Minibinder design against a DUF4304 domain-containing protein

The target is a DUF4304 domain-containing protein from Pseudomonas helleri.

Target sequence: MTAISKIFGTVSKQLGFKGCGSTLFIEYESYFLTVNLQKSSHGEGFYINVAITYKQLLDSNTTELGSTTTYKKCLSTLPSHVDFRAENIPQAPYTQNDFDKLASHKDSNTIKDCLQKALEAVIDFTHKNHDRSTIRKLKEANIFPAIIMKSV

Starting binder sequence: MSKEEMIKEAEEIRKEYIKAGGDEEYANMLFGRLLDAANSENFFNEYMKFKHLKKIAEKLKKQNQ

This is the structural model for those sequences.
């Protein structure tokens, strides 16, 4: 486990994310929010992968996962419904360049502050915009580059 | 199994999933993520998502019979 991965886990859990391993989640009434820190294969930076999984749709595209308990155990290996990177939310207070610079910095406080800011923005964005019609409208307006399953 | 073999298998599963009626844009995004993760500790987890897609593709084929 890299130092930035450990900090990501710590910061995520302080913000309410749960789980073990590389993919962590928050469970809400109608959906799961998942986050994953991924080392870039083409540079020295990192991506924060974000996903929304709607409880209503679990039986339509992932029929072997008909329970939320089974979903929580398998999060890191399962498809989701809305997928995007943290820097792609509208008006994100950070850029991919900020994440790329983290790989060359060894100051844990700088890494922690960046990850906390990014994760707080992700939580706030999804709280405000998770509704299925809202998510589709944001993508259709070309202000939210996300991959959205057709069932959404 | 090597990473190149896993990537080739995932590519075949992507095609199978799409042919069975699966979401093409989603499958293509997932494959791009696998390639992006080639030198990442996330690679195996991204690969395992394709093993799950294969199970979904098999179910879709049965539903179309």

All structures here are computed rather than measured, so every effect on binding is a prediction.

1. Predicted affinity after p.Asp36Gly is reduced relative to the parent, here the starting binder. The binder's Asp36, in helix 2, hydrogen-bonds to target Ser41 through its backbone and forms a salt bridge with target Arg85. The variant has no reliable docked model. Glycine gives up the charge and may also loosen the helix that presents this backbone.

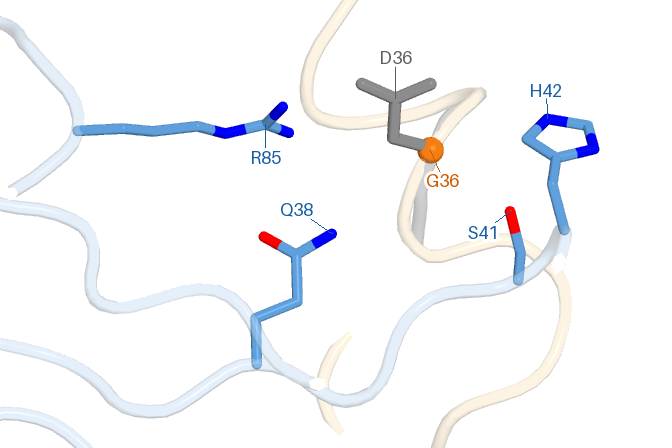
p.Asp36Gly overlaid on the parent's pose, with the old side chain gray, the new residue orange, and target Gln38, Ser41, His42 and Arg85 blue. Throughout, dashed lines are the polar contacts of just the one model drawn; the text counts only contacts that most of the models share.

2. For p.Arg33Leu, modeled binding is lower. Arg33, also in binder helix 2, lies against target Asn49 and pairs with target Asp83, both on strands. Leucine is shorter and cannot answer that carboxylate, which plausibly explains why the variant finds no convincing placement.

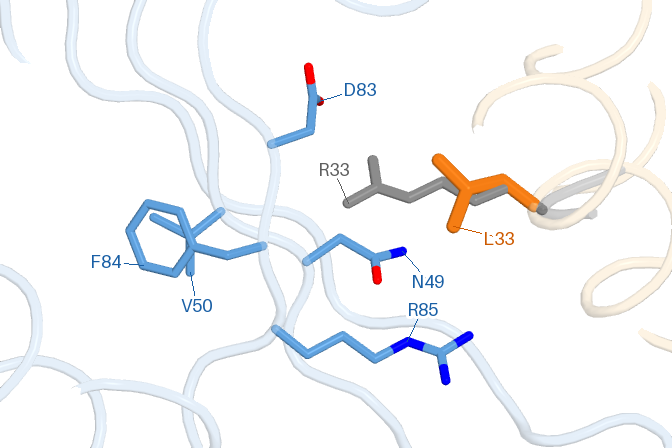
p.Arg33Leu overlaid on the parent's pose, near target Asn49, Asp83 and Arg85.

3. With p.Asp23Glu, the predicted result is rough parity with the parent, which stays in place. The binder's loop residue Asp23 rests on target Lys150 and hydrogen-bonds to its backbone. Glutamate does both and also reaches target Met149. Elsewhere, binder Asp36 loses its links to target Ser41 and Arg85, so a local gain may be offset by a distant loss.

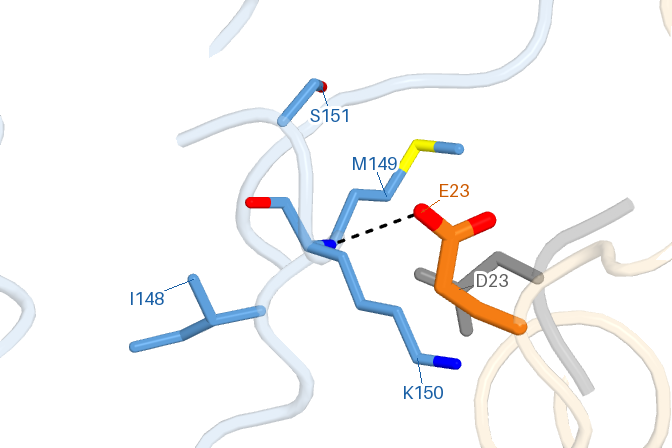
p.Asp23Glu beside target Met149 and Lys150.

4. Per the model, p.Lys49Arg probably impairs recognition of the target. Lys49, in binder helix 3, packs against target Thr77 and Leu78 without a salt bridge. Arginine keeps the charge, yet its binding mode is uncertain. I infer that the fit of the slender lysine chain matters, and that a broad guanidinium group suits it less well.

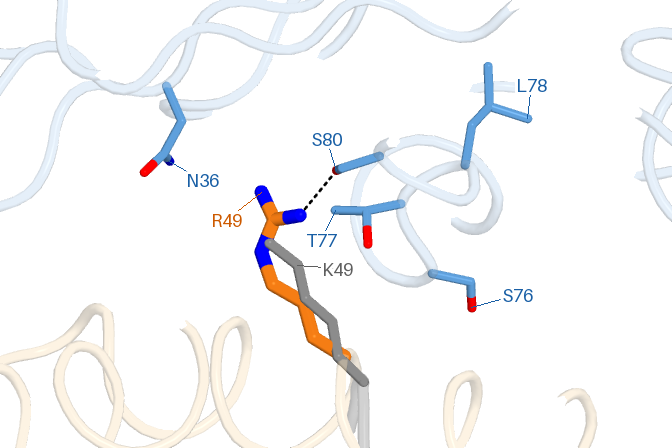
p.Lys49Arg near target Ser76, Thr77 and Leu78.

5. Computed affinity after p.Asp23Ser is reduced. No dependable complex emerges to show what replaces the binder aspartate's hydrogen bond to the backbone of target Lys150. Since glutamate is tolerated here, the position seems to need a carboxylate, or at least more reach than serine offers.

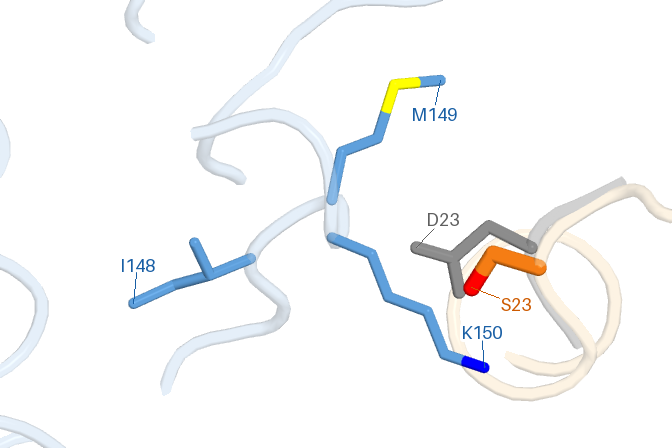
p.Asp23Ser overlaid on the parent's pose, beside target Met149 and Lys150.

6. For p.Ile56Asn, binding is predicted to be lower. Ile56, in binder helix 3, only grazes target Asn61, and the variant cannot be placed with confidence. So slight a contact hardly explains the loss. Asparagine is polar and a poorer helix former, so the cost may lie within the binder itself.

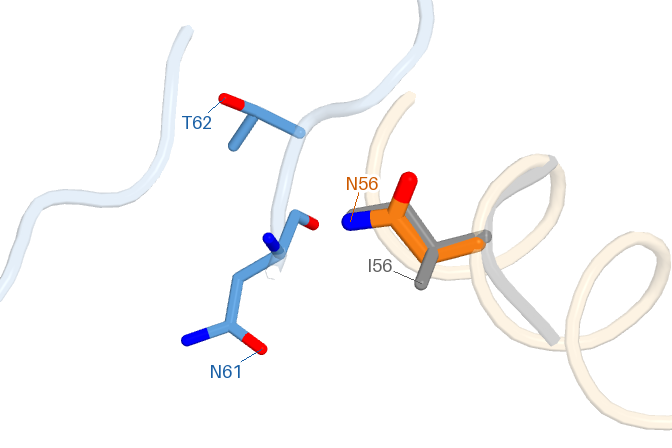
p.Ile56Asn overlaid on the parent's pose, near target Asn61 and Thr62.

7. The p.Glu25His variant shows a computed loss in binding relative to the parent. Glu25, in binder helix 2, forms a salt bridge with target Lys139 and leans on target Ile147. Histidine has no negative charge to offer that lysine, a likely reason for the loss, though the variant's position is too uncertain to confirm it.

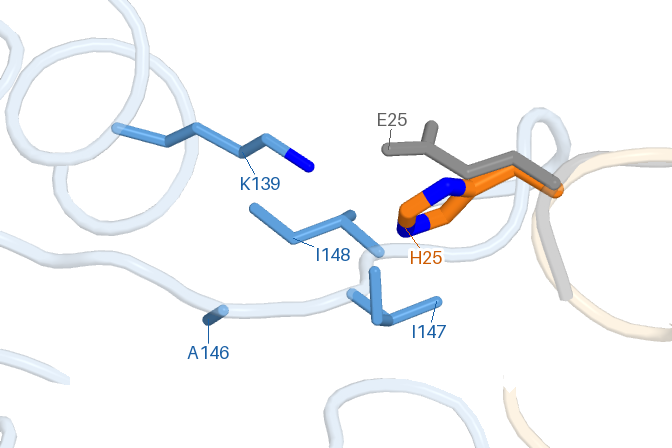
p.Glu25His overlaid on the parent's pose, near target Lys139 and Ile147.

8. Per the model, p.Asn39Asp probably leaves recognition about as it is. Asn39, in the binder loop between helices 2 and 3, just brushes target Ser41, and the aspartate makes no consistent contact at all. Little is lost or gained, and the starting binder remains the parent.

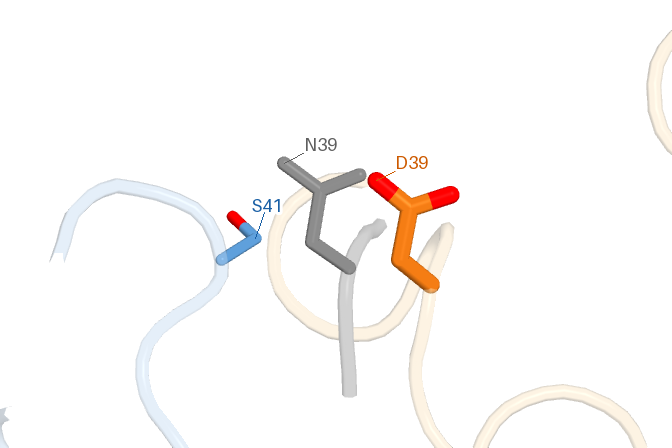
p.Asn39Asp near target Ser41.

9. Predicted affinity after p.His52Ala is improved. His52, in binder helix 3, packs against target Leu78 and Pro79, whereas alanine touches only the proline. A backbone-to-backbone hydrogen bond between binder Asp36 and target Ser41 also goes, so added contacts are not the explanation. Perhaps a small, helix-favoring residue sits more comfortably against this nonpolar loop than a polar ring does. This design becomes the parent.

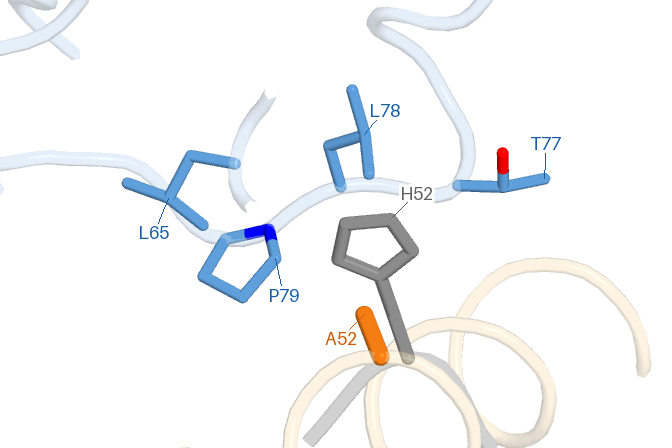
p.His52Ala facing target Leu78 and Pro79.

10. For p.Leu53Trp, modeled binding is lower than the new parent's. Leu53, in binder helix 3, now makes only glancing contact with target Pro79. Tryptophan offers more nonpolar surface, but the variant does not settle into a credible complex. The indole may simply be too large for this spot.

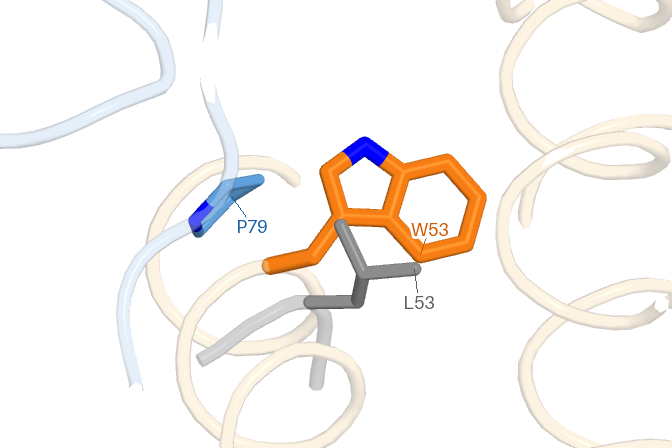
p.Leu53Trp near target Pro79.

11. With p.Lys49Ser, the predicted result is a large loss relative to the parent. Serine is probably too short to reproduce the binder lysine's packing on target Thr77 and Leu78, and no trustworthy arrangement is found. Taken with the arginine swap, this suggests that both the length and the shape of lysine count.

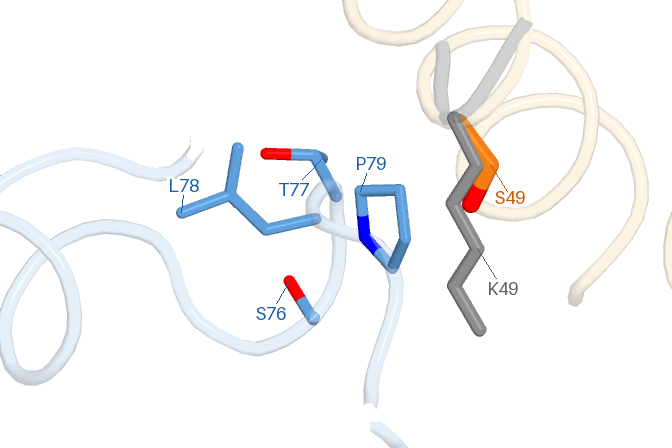
p.Lys49Ser overlaid on the parent's pose, near target Thr77 and Leu78.

12. Per the model, p.Ala38Gly probably enhances recognition. Neither residue at this binder loop position holds a lasting contact with the target. Salt bridges even disappear, from binder Asp36 to target Arg85 and from binder Lys59 to target Glu64. The contacts do not account for the gain, though glycine may let the loop adopt a more suitable conformation. The swap joins Ala52 in the parent.

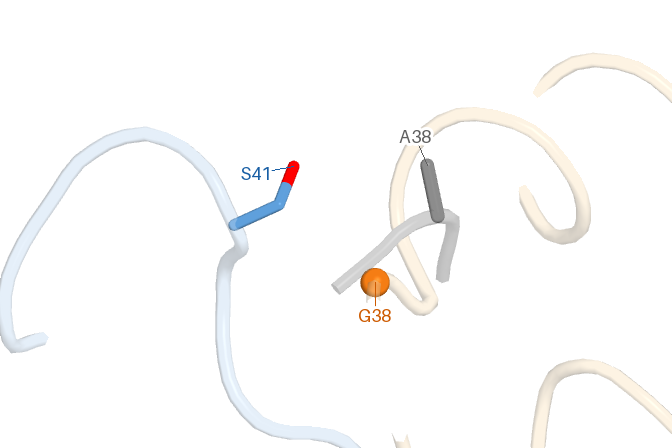
p.Ala38Gly near target Ser41.

13. Computed affinity after p.Arg33His is sharply reduced, and the variant has no well-defined docking. Histidine is polar, but it is short and mostly neutral, a poor substitute for the binder arginine that lies on target Asn49 and pairs with Asp83. Like the leucine swap, it points to a need for reach and positive charge.

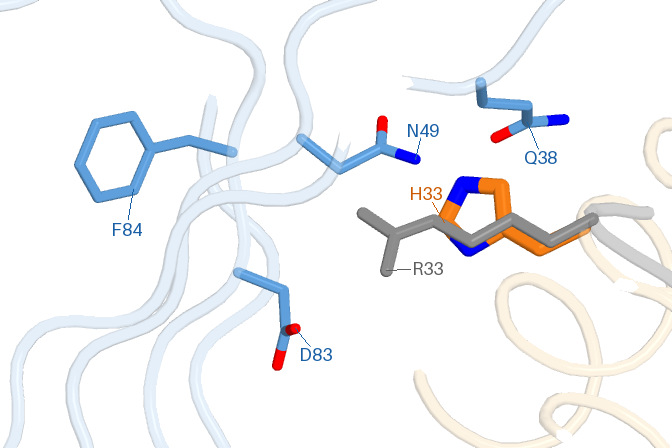
p.Arg33His overlaid on the parent's pose, near target Asn49 and Asp83.

14. For p.Asn39Asp, now made on the parent carrying Gly38 and Ala52, predicted binding is higher. The binder's asparagine has no stable contact, and the aspartate only skims target Lys39, though their charges are complementary. The clearer changes are nearby: binder Asp36 gains hydrogen bonds to target Ser41 and His42, and binder Gly38 pairs backbone to backbone with target Lys39. The same swap is neutral in design 8, so its value depends on context, plausibly on the neighboring glycine, although Ala52 also differs. It is carried forward.

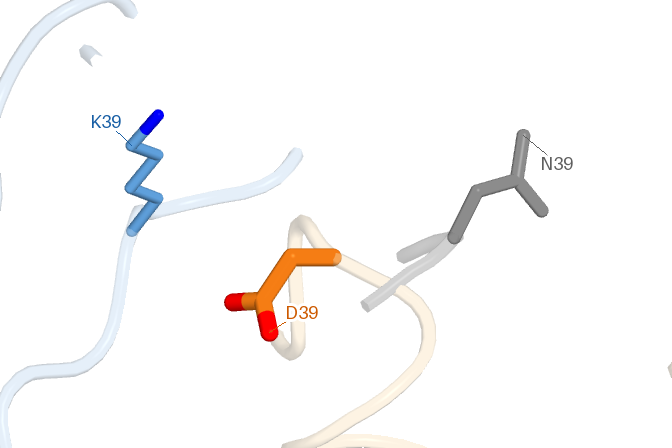
p.Asn39Asp near target Lys39.

15. The p.Met29Arg variant shows a large predicted loss in binding against that parent. Met29, in binder helix 2, packs on target Asp83 and Ile147. Arginine keeps Ile147 and hydrogen-bonds to the backbone of target Ala146, but it leaves Asp83 and brings its positive charge close to target Lys139. Binder Asp36 regains its salt bridge with target Arg85 while losing its backbone pairing with Ser41. Binder Glu25 and Arg33 also stop packing on target Ile147 and Asn49, respectively. Repulsion and a disturbed helix register or tilt probably outweigh the new bonds.

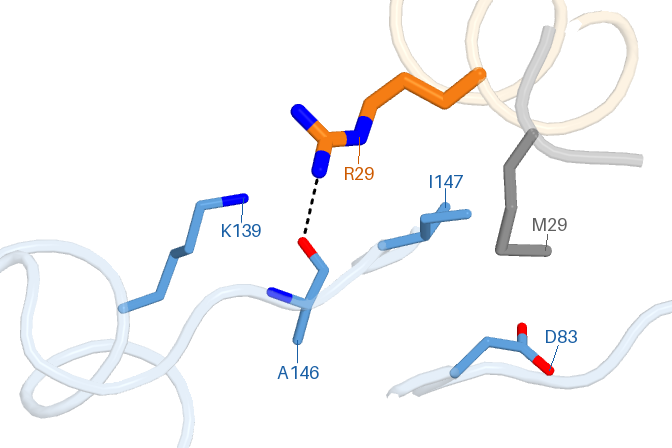
p.Met29Arg among target Asp83, Lys139, Ala146 and Ile147.

16. Per the model, p.Gly38Ser probably leaves recognition intact. Serine in the binder loop keeps glycine's backbone pairing with target Lys39, adds a side-chain hydrogen bond to that backbone and touches target Ser41. These additions bring no clear advantage, so Gly38 stays. The loop evidently does not require glycine's full flexibility.

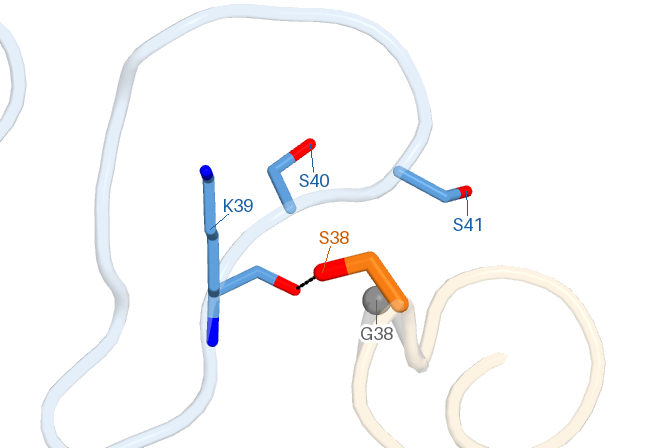
p.Gly38Ser beside target Lys39, Ser40 and Ser41.

The best overall is design 14, which combines p.Ala38Gly, p.Asn39Asp and p.His52Ala. It has a confidently modeled interface and is predicted to bind far better than the starting binder.

Final binder sequence: MSKEEMIKEAEEIRKEYIKAGGDEEYANMLFGRLLDAGDSENFFNEYMKFKALKKIAEKLKKQNQ

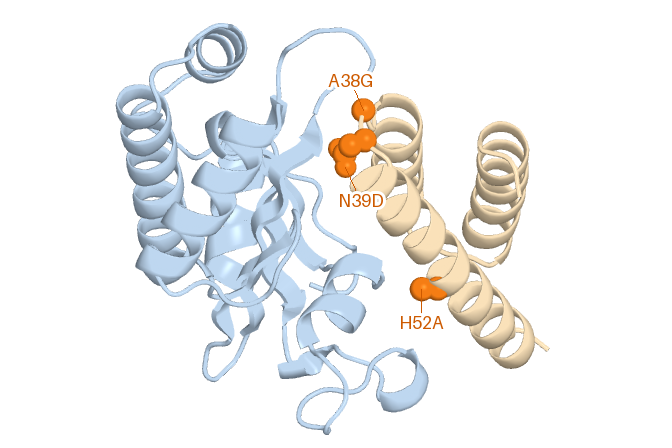
The final complex, with the target pale blue, the binder pale orange and the side chains that differ from the start as orange spheres.

For this target, the predictions favor a binder whose helix 2 matches charges: an acid at position 25 for target Lys139, neutral methionine at 29 against target Asp83 and Ile147, and arginine at 33 for target Asp83. Just before that helix, position 23 suits an acid that reaches the backbone of target Lys150. Binder Tyr26, never swapped, packs on target Pro79, Ile147 and Met149.

Around the next binder loop, the models prefer Asp36 hydrogen-bonding to target Ser40, Ser41 and His42, glycine or serine at 38 pairing with the backbone of target Lys39, and aspartate at 39 in that setting. In helix 3, the untested Glu41 and Asn42 add hydrogen bonds to target Ser22 and Asn36, respectively. Further along, modest packing on target Thr77 to Pro79 is favored, with lysine at binder position 49, alanine at 52 and leucine at 53, while isoleucine is preferred at 56.

The predictions argue against putting positive charge near target Lys139, removing the charges at binder positions 23, 25, 33 or 36, replacing Lys49 even with arginine, and setting bulky rings at 52 or 53 against target Pro79.